Side-chain replacements in an antibody against a Pseudoalteromonas HPt domain-containing protein

The target, an HPt domain-containing protein from Pseudoalteromonas: MESNNAQLTRLNQQTLIDLIGEDLPTIAKFQRDFVTQAESSCKLFLSAYSNAAYPELKEHAHFLKTSARAIGAERCSEYLAQLEEAALSADRQHCRSLLINIAQEVKALNALIN

The starting antibody Fv: VH: QVQLQESGPGLVKPSETLSLTCTVSGFSISDSAWHWVRQAPGKGLEWLGVIYSTGKTYYNTPFTSRLTISVDTSKNQFSLKLSSVTAADTAVYYCARVDLDYLLHWGQGTLVTVSS VL: EIVLTQSPDFQSVTPKEKVTITCRASQSVSDDLHWYQQKPDQSPKLLIKHASTLHSGIPSRFSGSGSGTDFTLTINSLEAEDAATYYCQQTLRTPKTFGQGTKLEIK

Modelled complex:
């Protein structure tokens, strides 16, 4: 599963085009808003993970995953789906690994979008 | 480079409040979690508490009624207040930055002596 | 609260020898156990994170092992600069407690 994430699209531009057409200024705004949301979510992940608050970690991961899917951030969405499952099973090592991957992915998305 | 530096009075009278500030450079205080740790002379390390970027604080059990950790984002600083101090609170106080969950960057420490 | 008990409290060691320090947790801490080195009059310095991961820049003579309740820090061939006090810390549960420390001195 995790070895396949590198084959997913970092940002699928067609996702937003299919939803709202080729309104490039609006697409760019949604992408920038997602990066802001993702950066805030990573802070919530850190606090929840550090305190073994797995229900909170699952909820935060789910919330960001919904936004990631909407904008076409497919790698990020897959990491977040895995984080939900790892949090549900209290798999602390897997949660930690996924937090590192998600932070790197958000940084890459920020560089791509901004 | 991330650097942390503790500052505050080196001498505090019993029953008064110990107040320390940690000044952070090379990193935004809003982007991490921040810990206080102390070490009485000749003794081991004692974890005091943490403040997360969400504003949430957690304190070691003996200190829950006396300890306050706070952040001043405009100065890129966080601080410790420990009320009602006694000689048992004499220690070197360290501030530290967590990376995920381990303490990666440490201040140089400041000795606070509680004495009449 | 999770109590960490280190052994030994103190050890006088000969250069080039292998040194083993243990940390036992009163309840499982998974692999959320980290090792720090503190030289006289200095701040602690991270050596090993998550039981066994060597921190960047730390000499390879240092290694860590264990999970759950029993953890070991090993110095494979001791050097004079390794004279220090070593602490384990658990970060699974708040409060994020430290062991009482192990002081190593050179014979």
């Amino acid at each position: 599963m995790e070895s396949n994430n590198a084959q997913l699209t970092r940002l699928n531009q067609q996702t937003l085009i299919d939803l709202i057409g080729e309104d490039l200024p609006t697409i760019a705004k949604f992408q920038r808003d997602f990066v802001t949301q993702a950066e805030s979510s990573c802070k919530l992940f850190l606090s929840a993970y550090s305190n073994a608050a797995y229900p909170e970690l699952k909820e935060h991961a789910h919330f960001l995953k919904t936004s990631a899917r909407a904008i076409g951030a497919e790698r990020c969405s897959e990491y977040l789906a895995q984080l939900e499952e790892a949090a549900l099973s209290a798999d602390r090592q897997h949660c930690r690994s996924l937090l590192i991957n998600i932070a790197q992915e958000v940084k890459a998305l920020n560089a791509l979008i901004n | 480079q991330v650097q942390l530096q503790e500052s505050g009075p080196g001498l505090v009278k019993p029953s008064e409040t110990l107040s320390l500030t940690c000044t952070v450079s090379g990193f935004s205080i809003s982007d991490s979690a921040w810990h206080w740790v102390r070490q009485a002379p000749g003794k081991g390390l004692e974890w005091l508490g943490v403040i997360y970027s969400t504003g949430k604080t957690y304190y070691n059990t003996p200190f829950t009624s006396r300890l306050t950790i706070s952040v001043d984002t405009s100065k890129n600083q966080f601080s410790l207040k420990l009320s009602s101090v006694t000689a048992a609170d004499t220690a070197v106080y360290y501030c530290a930055r967590v990376d995920l969950d381990y303490l990666l960057h440490w201040g140089q420490g400041t000795l606070v002596t509680v004495s009449s | 609260e999770i109590v960490l008990t280190q052994s030994p409290d103190f050890q006088s060691v000969t250069p080039k020898e292998k040194v083993t320090i243990t940390c036992r947790a009163s309840q499982s801490v998974s692999d959320d156990l980290h090792w720090y080195q503190q030289k006289p009059d200095q701040s602690p310095k991270l050596l090993i994170k998550h039981a066994s991961t060597l921190h960047s820049g730390i000499p390879s003579r240092f290694s860590g092992s264990g999970s759950g309740t029993d953890f070991t820090l090993t110095i494979n061939s001791l050097e004079a600069e390794d004279a220090a006090t070593y602490y384990c810390q658990q970060t699974l549960r708040t409060p994020k407690t430290f062991g009482q420390g192990t002081k190593l001195e050179i014979k």

The site is mostly helical, comprising target residues from K43 to Y54 and a second stretch around the positively charged R92 and R96. Antibody residues are marked HC (heavy chain) or LC (light chain) and numbered sequentially along each chain; unmarked residues belong to the target. All structures and binding effects here are computed, not measured. Each trial modifies the working design, the best so far, and is compared with it.

What happens to binding if we go with LC K96→P?

Prediction: It gets much weaker. The lysine, in CDR-L3, donates a hydrogen bond to the backbone of target S50. Proline has no donor and restricts the loop's shape, either of which may explain why the variant cannot be placed reliably on the target. The lysine stays.

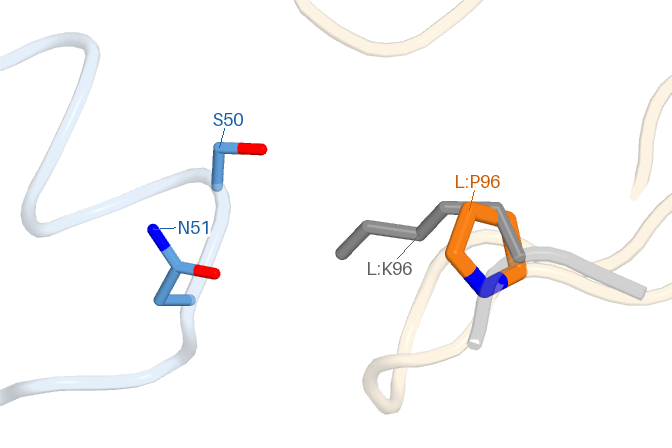
LC K96→P near target S50 and N51, overlaid on the earlier pose, with the old side chain gray, the new one orange and target residues blue. Here and below, any dashes link polar atoms that lie close in one sampled model; only those that persist from model to model count as bonds in the text.

Is binding lower or higher after HC L100→F/LC D31→N?

Prediction: Far lower. The CDR-H3 leucine rests against target Y49 and R96, while the CDR-L1 aspartate hydrogen-bonds to Q93 and forms a salt bridge with R96. The variant has no dependable bound structure and is dropped. Added bulk, lost charge or both could be responsible.

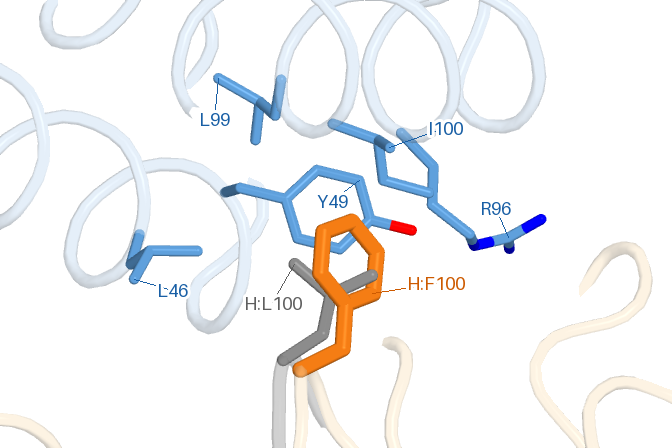
HC L100→F among target L46, Y49, R96, L99 and I100.

Would HC Y52→H make the binder better?

Prediction: Probably, yes. The CDR-H2 tyrosine lies against target S47, S50 and N51 and hydrogen-bonds to S50. Histidine keeps only the S47 contact, and LC D31 loses its hydrogen bond to Q93. The contacts do not explain the gain, though a smaller polar ring may fit this polar surface more easily. Histidine enters the working design.

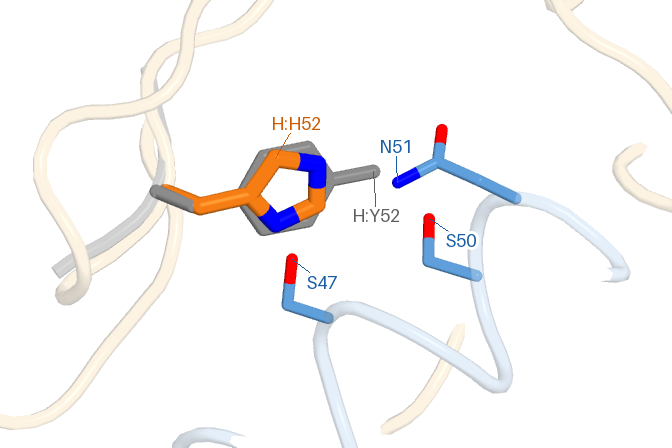
HC Y52→H beside target S47, S50 and N51.

How does LC R93→K fare against the working design?

Prediction: About equally. This CDR-L3 arginine only grazes target A52, and lysine makes no lasting contact. Exchanging positive side chains at the rim seems to matter little, and arginine remains.

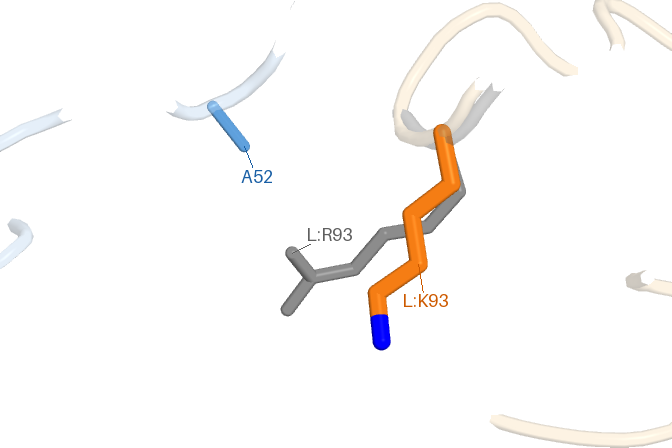
LC R93→K near target A52.

Is HC H52→L/LC T91→N an upgrade?

Prediction: No, a large downgrade. The antibody shifts, with leucine meeting target N51 where histidine met S47. In CDR-L3, threonine only brushes S50 and R92, whereas asparagine hydrogen-bonds to the S50 backbone and, through its own backbone, to R92. HC D101 gains salt bridges with R92 and R96, but LC D32 loses its bridge to R96 and HC S30 its bond to K43. The new contacts apparently fail to repay the rearrangement. This trial cannot apportion the blame, and neither replacement is kept.

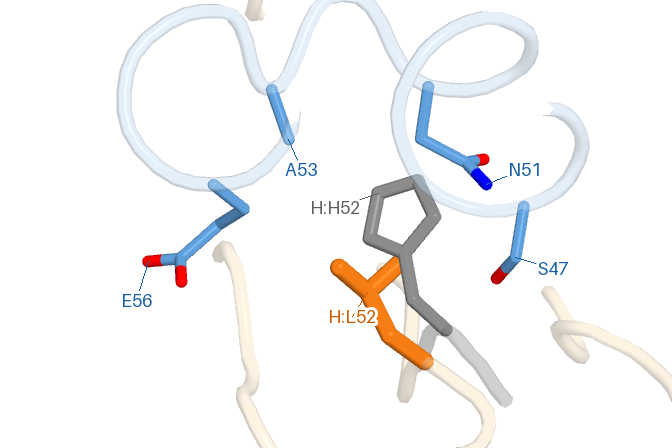
HC H52→L near target S47, N51, A53 and E56, with the old binder overlaid on the new pose.

Does HC S30→I make a better or a worse binder?

Prediction: Neither; it stays comparable. This CDR-H1 position hydrogen-bonds to target K43 through its backbone, which probably explains why the side chain can change. HC T54 also comes against K43, without evident benefit. Serine stays.

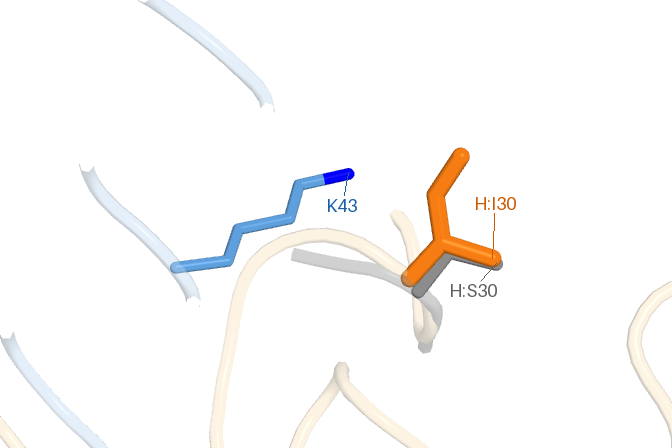
HC S30→I beside target K43.

What happens to binding with HC Y58→H?

Prediction: It is roughly unchanged. In CDR-H2, either ring lies against target N51 and hydrogen-bonds to it, so histidine seems to do the same job. HC T54 again picks up K43. The working design retains tyrosine.

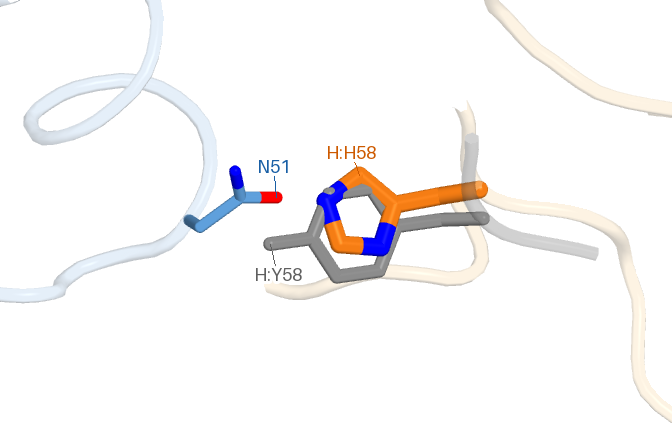
HC Y58→H beside target N51.

Is binding lower or higher after LC D32→I?

Prediction: Much lower. This CDR-L1 aspartate forms salt bridges with target R92 and R96 and a hydrogen bond with Y49. Isoleucine can supply none of these, and no convincing complex emerges. A nonpolar group probably leaves the arginines poorly compensated, so aspartate stays.

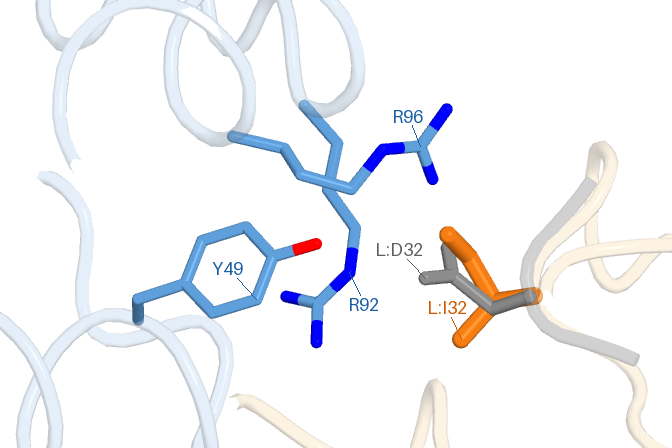
LC D32→I near target Y49, R92 and R96.

Would LC K96→R make the binder better?

Prediction: Probably not; it looks worse. Arginine preserves the hydrogen bond to the target S50 backbone and also reaches its side chain, so the contacts do not account for the loss. Its broad guanidinium group may fit less comfortably than the small amino group of lysine, which remains.

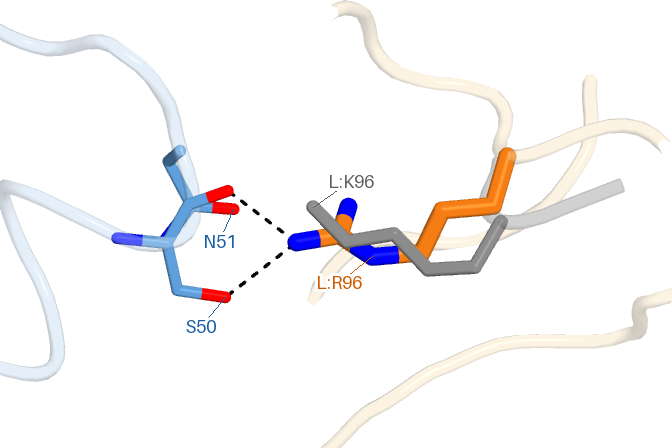
LC K96→R near target S50 and N51.

How does HC T54→S/LC L92→E fare?

Prediction: About as well as the working design. In CDR-H2, threonine skims target K43, L44 and S47, and serine only the latter two. In CDR-L3, glutamate lies against R92 as leucine does and adds a hydrogen bond through its backbone, but no salt bridge. Hydrogen bonds appear from HC H52 to N51 and from LC K96 to the S50 side chain, while that from HC D101 to Y49 disappears. The changes may cancel, and neither replacement is adopted.

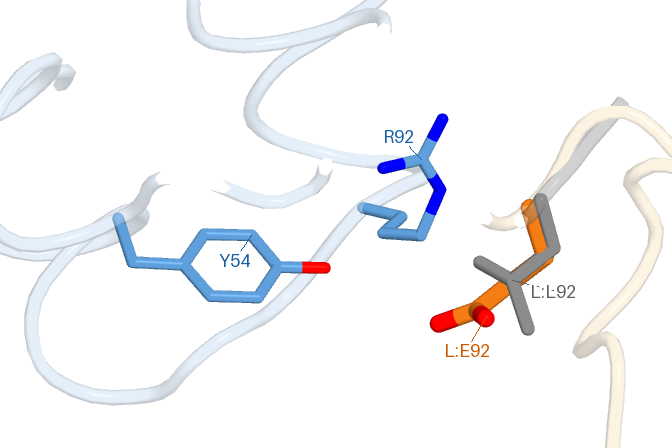
LC L92→E near target Y54 and R92.

Is LC T94→E an upgrade?

Prediction: Yes, an upgrade. The CDR-L3 threonine hydrogen-bonds to target N51. The longer glutamate bonds to S50 while lying against N51 and holding it through a backbone hydrogen bond. LC K96 also gains a bond to the S50 side chain, and HC T54 meets K43. This fuller polar network seems to outweigh losing the HC D31 salt bridge to K43 and the packing of HC Y58 against N51. Glutamate is carried forward.

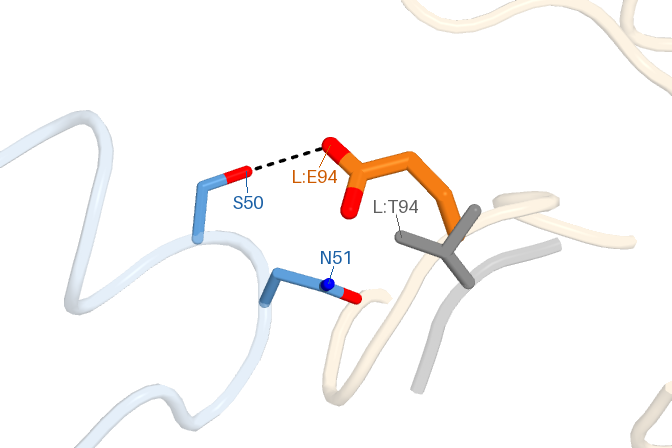
LC T94→E beside target S50 and N51.

Does LC T91→Y/LC K96→P give a better or a worse binder?

Prediction: A worse binder. Tyrosine presses against target S50, which threonine hardly reaches, and its backbone bonds to R92, but proline gives up the lysine's bonds to S50. LC E94 engages S50 further and HC D101 gains a salt bridge to R96, while LC D32 loses that same pairing, its Y49 bond and its R92 packing. The earlier result makes proline a suspect, though tyrosine is untested alone. Both are discarded.

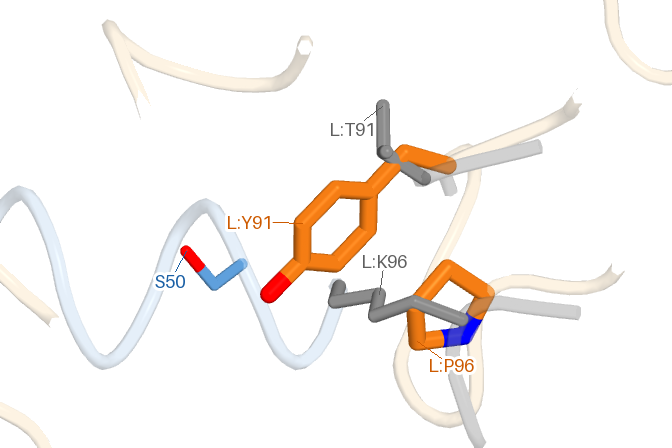
LC T91→Y/LC K96→P around target S50.

What happens to binding if we go with HC H52→L alone?

Prediction: It gets far weaker. Histidine sits against target S47, and with leucine the antibody finds no reliable placement. Since histidine also beats tyrosine, the position seems to prefer a compact polar ring, and merely being smaller than tyrosine is not enough. Histidine stays.

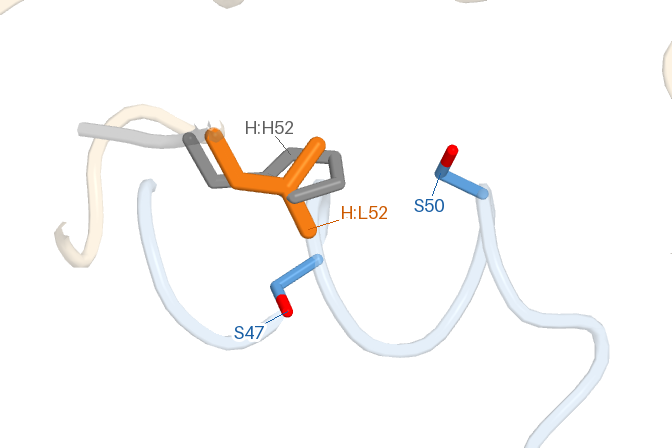
HC H52→L near target S47 and S50.

Is binding lower or higher after HC L100→M/LC L92→Y?

Prediction: Higher. HC L100 touches target R96 and I100, whereas the flexible methionine settles among L46, Y49, R96 and L99, a largely nonpolar patch. Tyrosine keeps the R92 contact of LC L92, extends to A52, and hydrogen-bonds to Y54 and, by its backbone, to R92. HC Y58 re-engages N51, and LC S30 meets R92. Either replacement could drive the gain, and both join the working design.

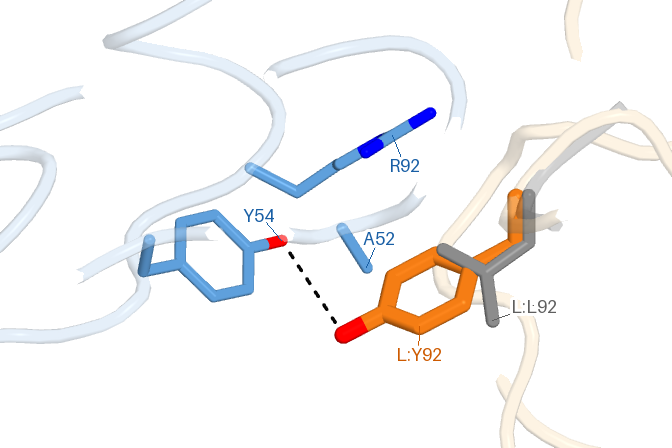
LC L92→Y among target A52, Y54 and R92.

Would LC K96→P make this working design better?

Prediction: Probably not; it looks far worse. Lysine now bonds to both the backbone and the side chain of target S50, and with proline the bound arrangement is again uncertain. Gains elsewhere apparently cannot cover for the lysine, which is retained.

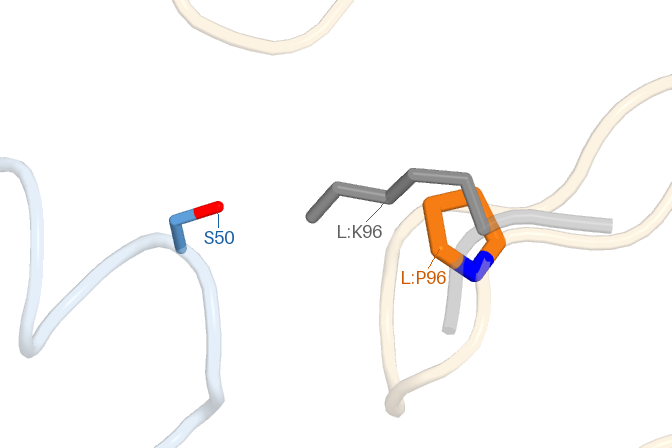
LC K96→P near target S50, overlaid on the earlier pose.

How does LC D31→T fare against the working design?

Prediction: About equally. Threonine still rests against target Q93 and trades the R96 salt bridge for a hydrogen bond. Charge seems dispensable here, which hints, without proving it, that phenylalanine is the larger problem in HC L100→F/LC D31→N. Aspartate stays.

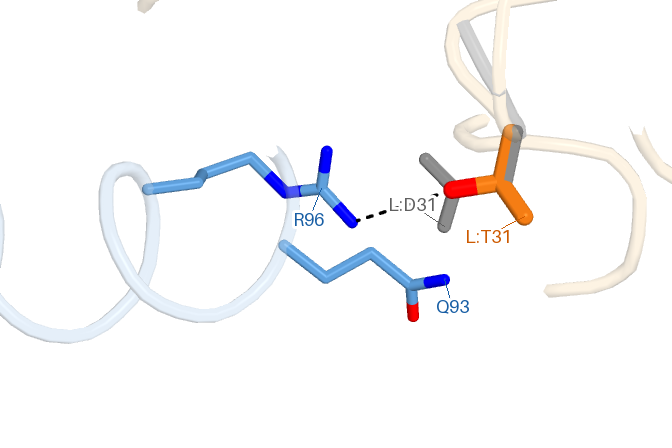
LC D31→T beside target Q93 and R96.

The best design overall carries HC Y52→H/HC L100→M/LC L92→Y/LC T94→E. It has a confidently modelled interface and is predicted to bind far better than the start.

Its sequence: VH: QVQLQESGPGLVKPSETLSLTCTVSGFSISDSAWHWVRQAPGKGLEWLGVIHSTGKTYYNTPFTSRLTISVDTSKNQFSLKLSSVTAADTAVYYCARVDMDYLLHWGQGTLVTVSS VL: EIVLTQSPDFQSVTPKEKVTITCRASQSVSDDLHWYQQKPDQSPKLLIKHASTLHSGIPSRFSGSGSGTDFTLTINSLEAEDAATYYCQQTYREPKTFGQGTKLEIK

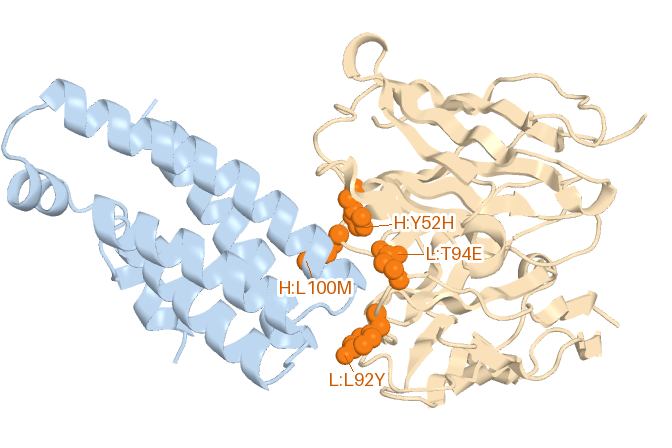
The final complex, with the target pale blue, the antibody pale orange and side chains that differ from the start as orange spheres.

The predictions favor a binder anchored at two polar patches. Target R92 and R96 call for a negative charge at LC 32, while S50 and N51 are best served by lysine at LC 96 and glutamate at LC 94. Nearby, S47 suits the compact polar ring of histidine at HC 52. Flexible methionine at HC 100, against L46, Y49 and L99, and tyrosine at LC 92, reaching Y54, are favored as a pair.

HC 30, HC 58, LC 31 and LC 93 tolerate the alternatives tried. The predictions argue against proline or arginine at LC 96, a nonpolar side chain such as isoleucine at LC 32, leucine at HC 52 and, less certainly, phenylalanine at HC 100. They also suggest caution with larger residues at LC 91, tried only in pairs that cost LC D32 its salt bridge to target R96.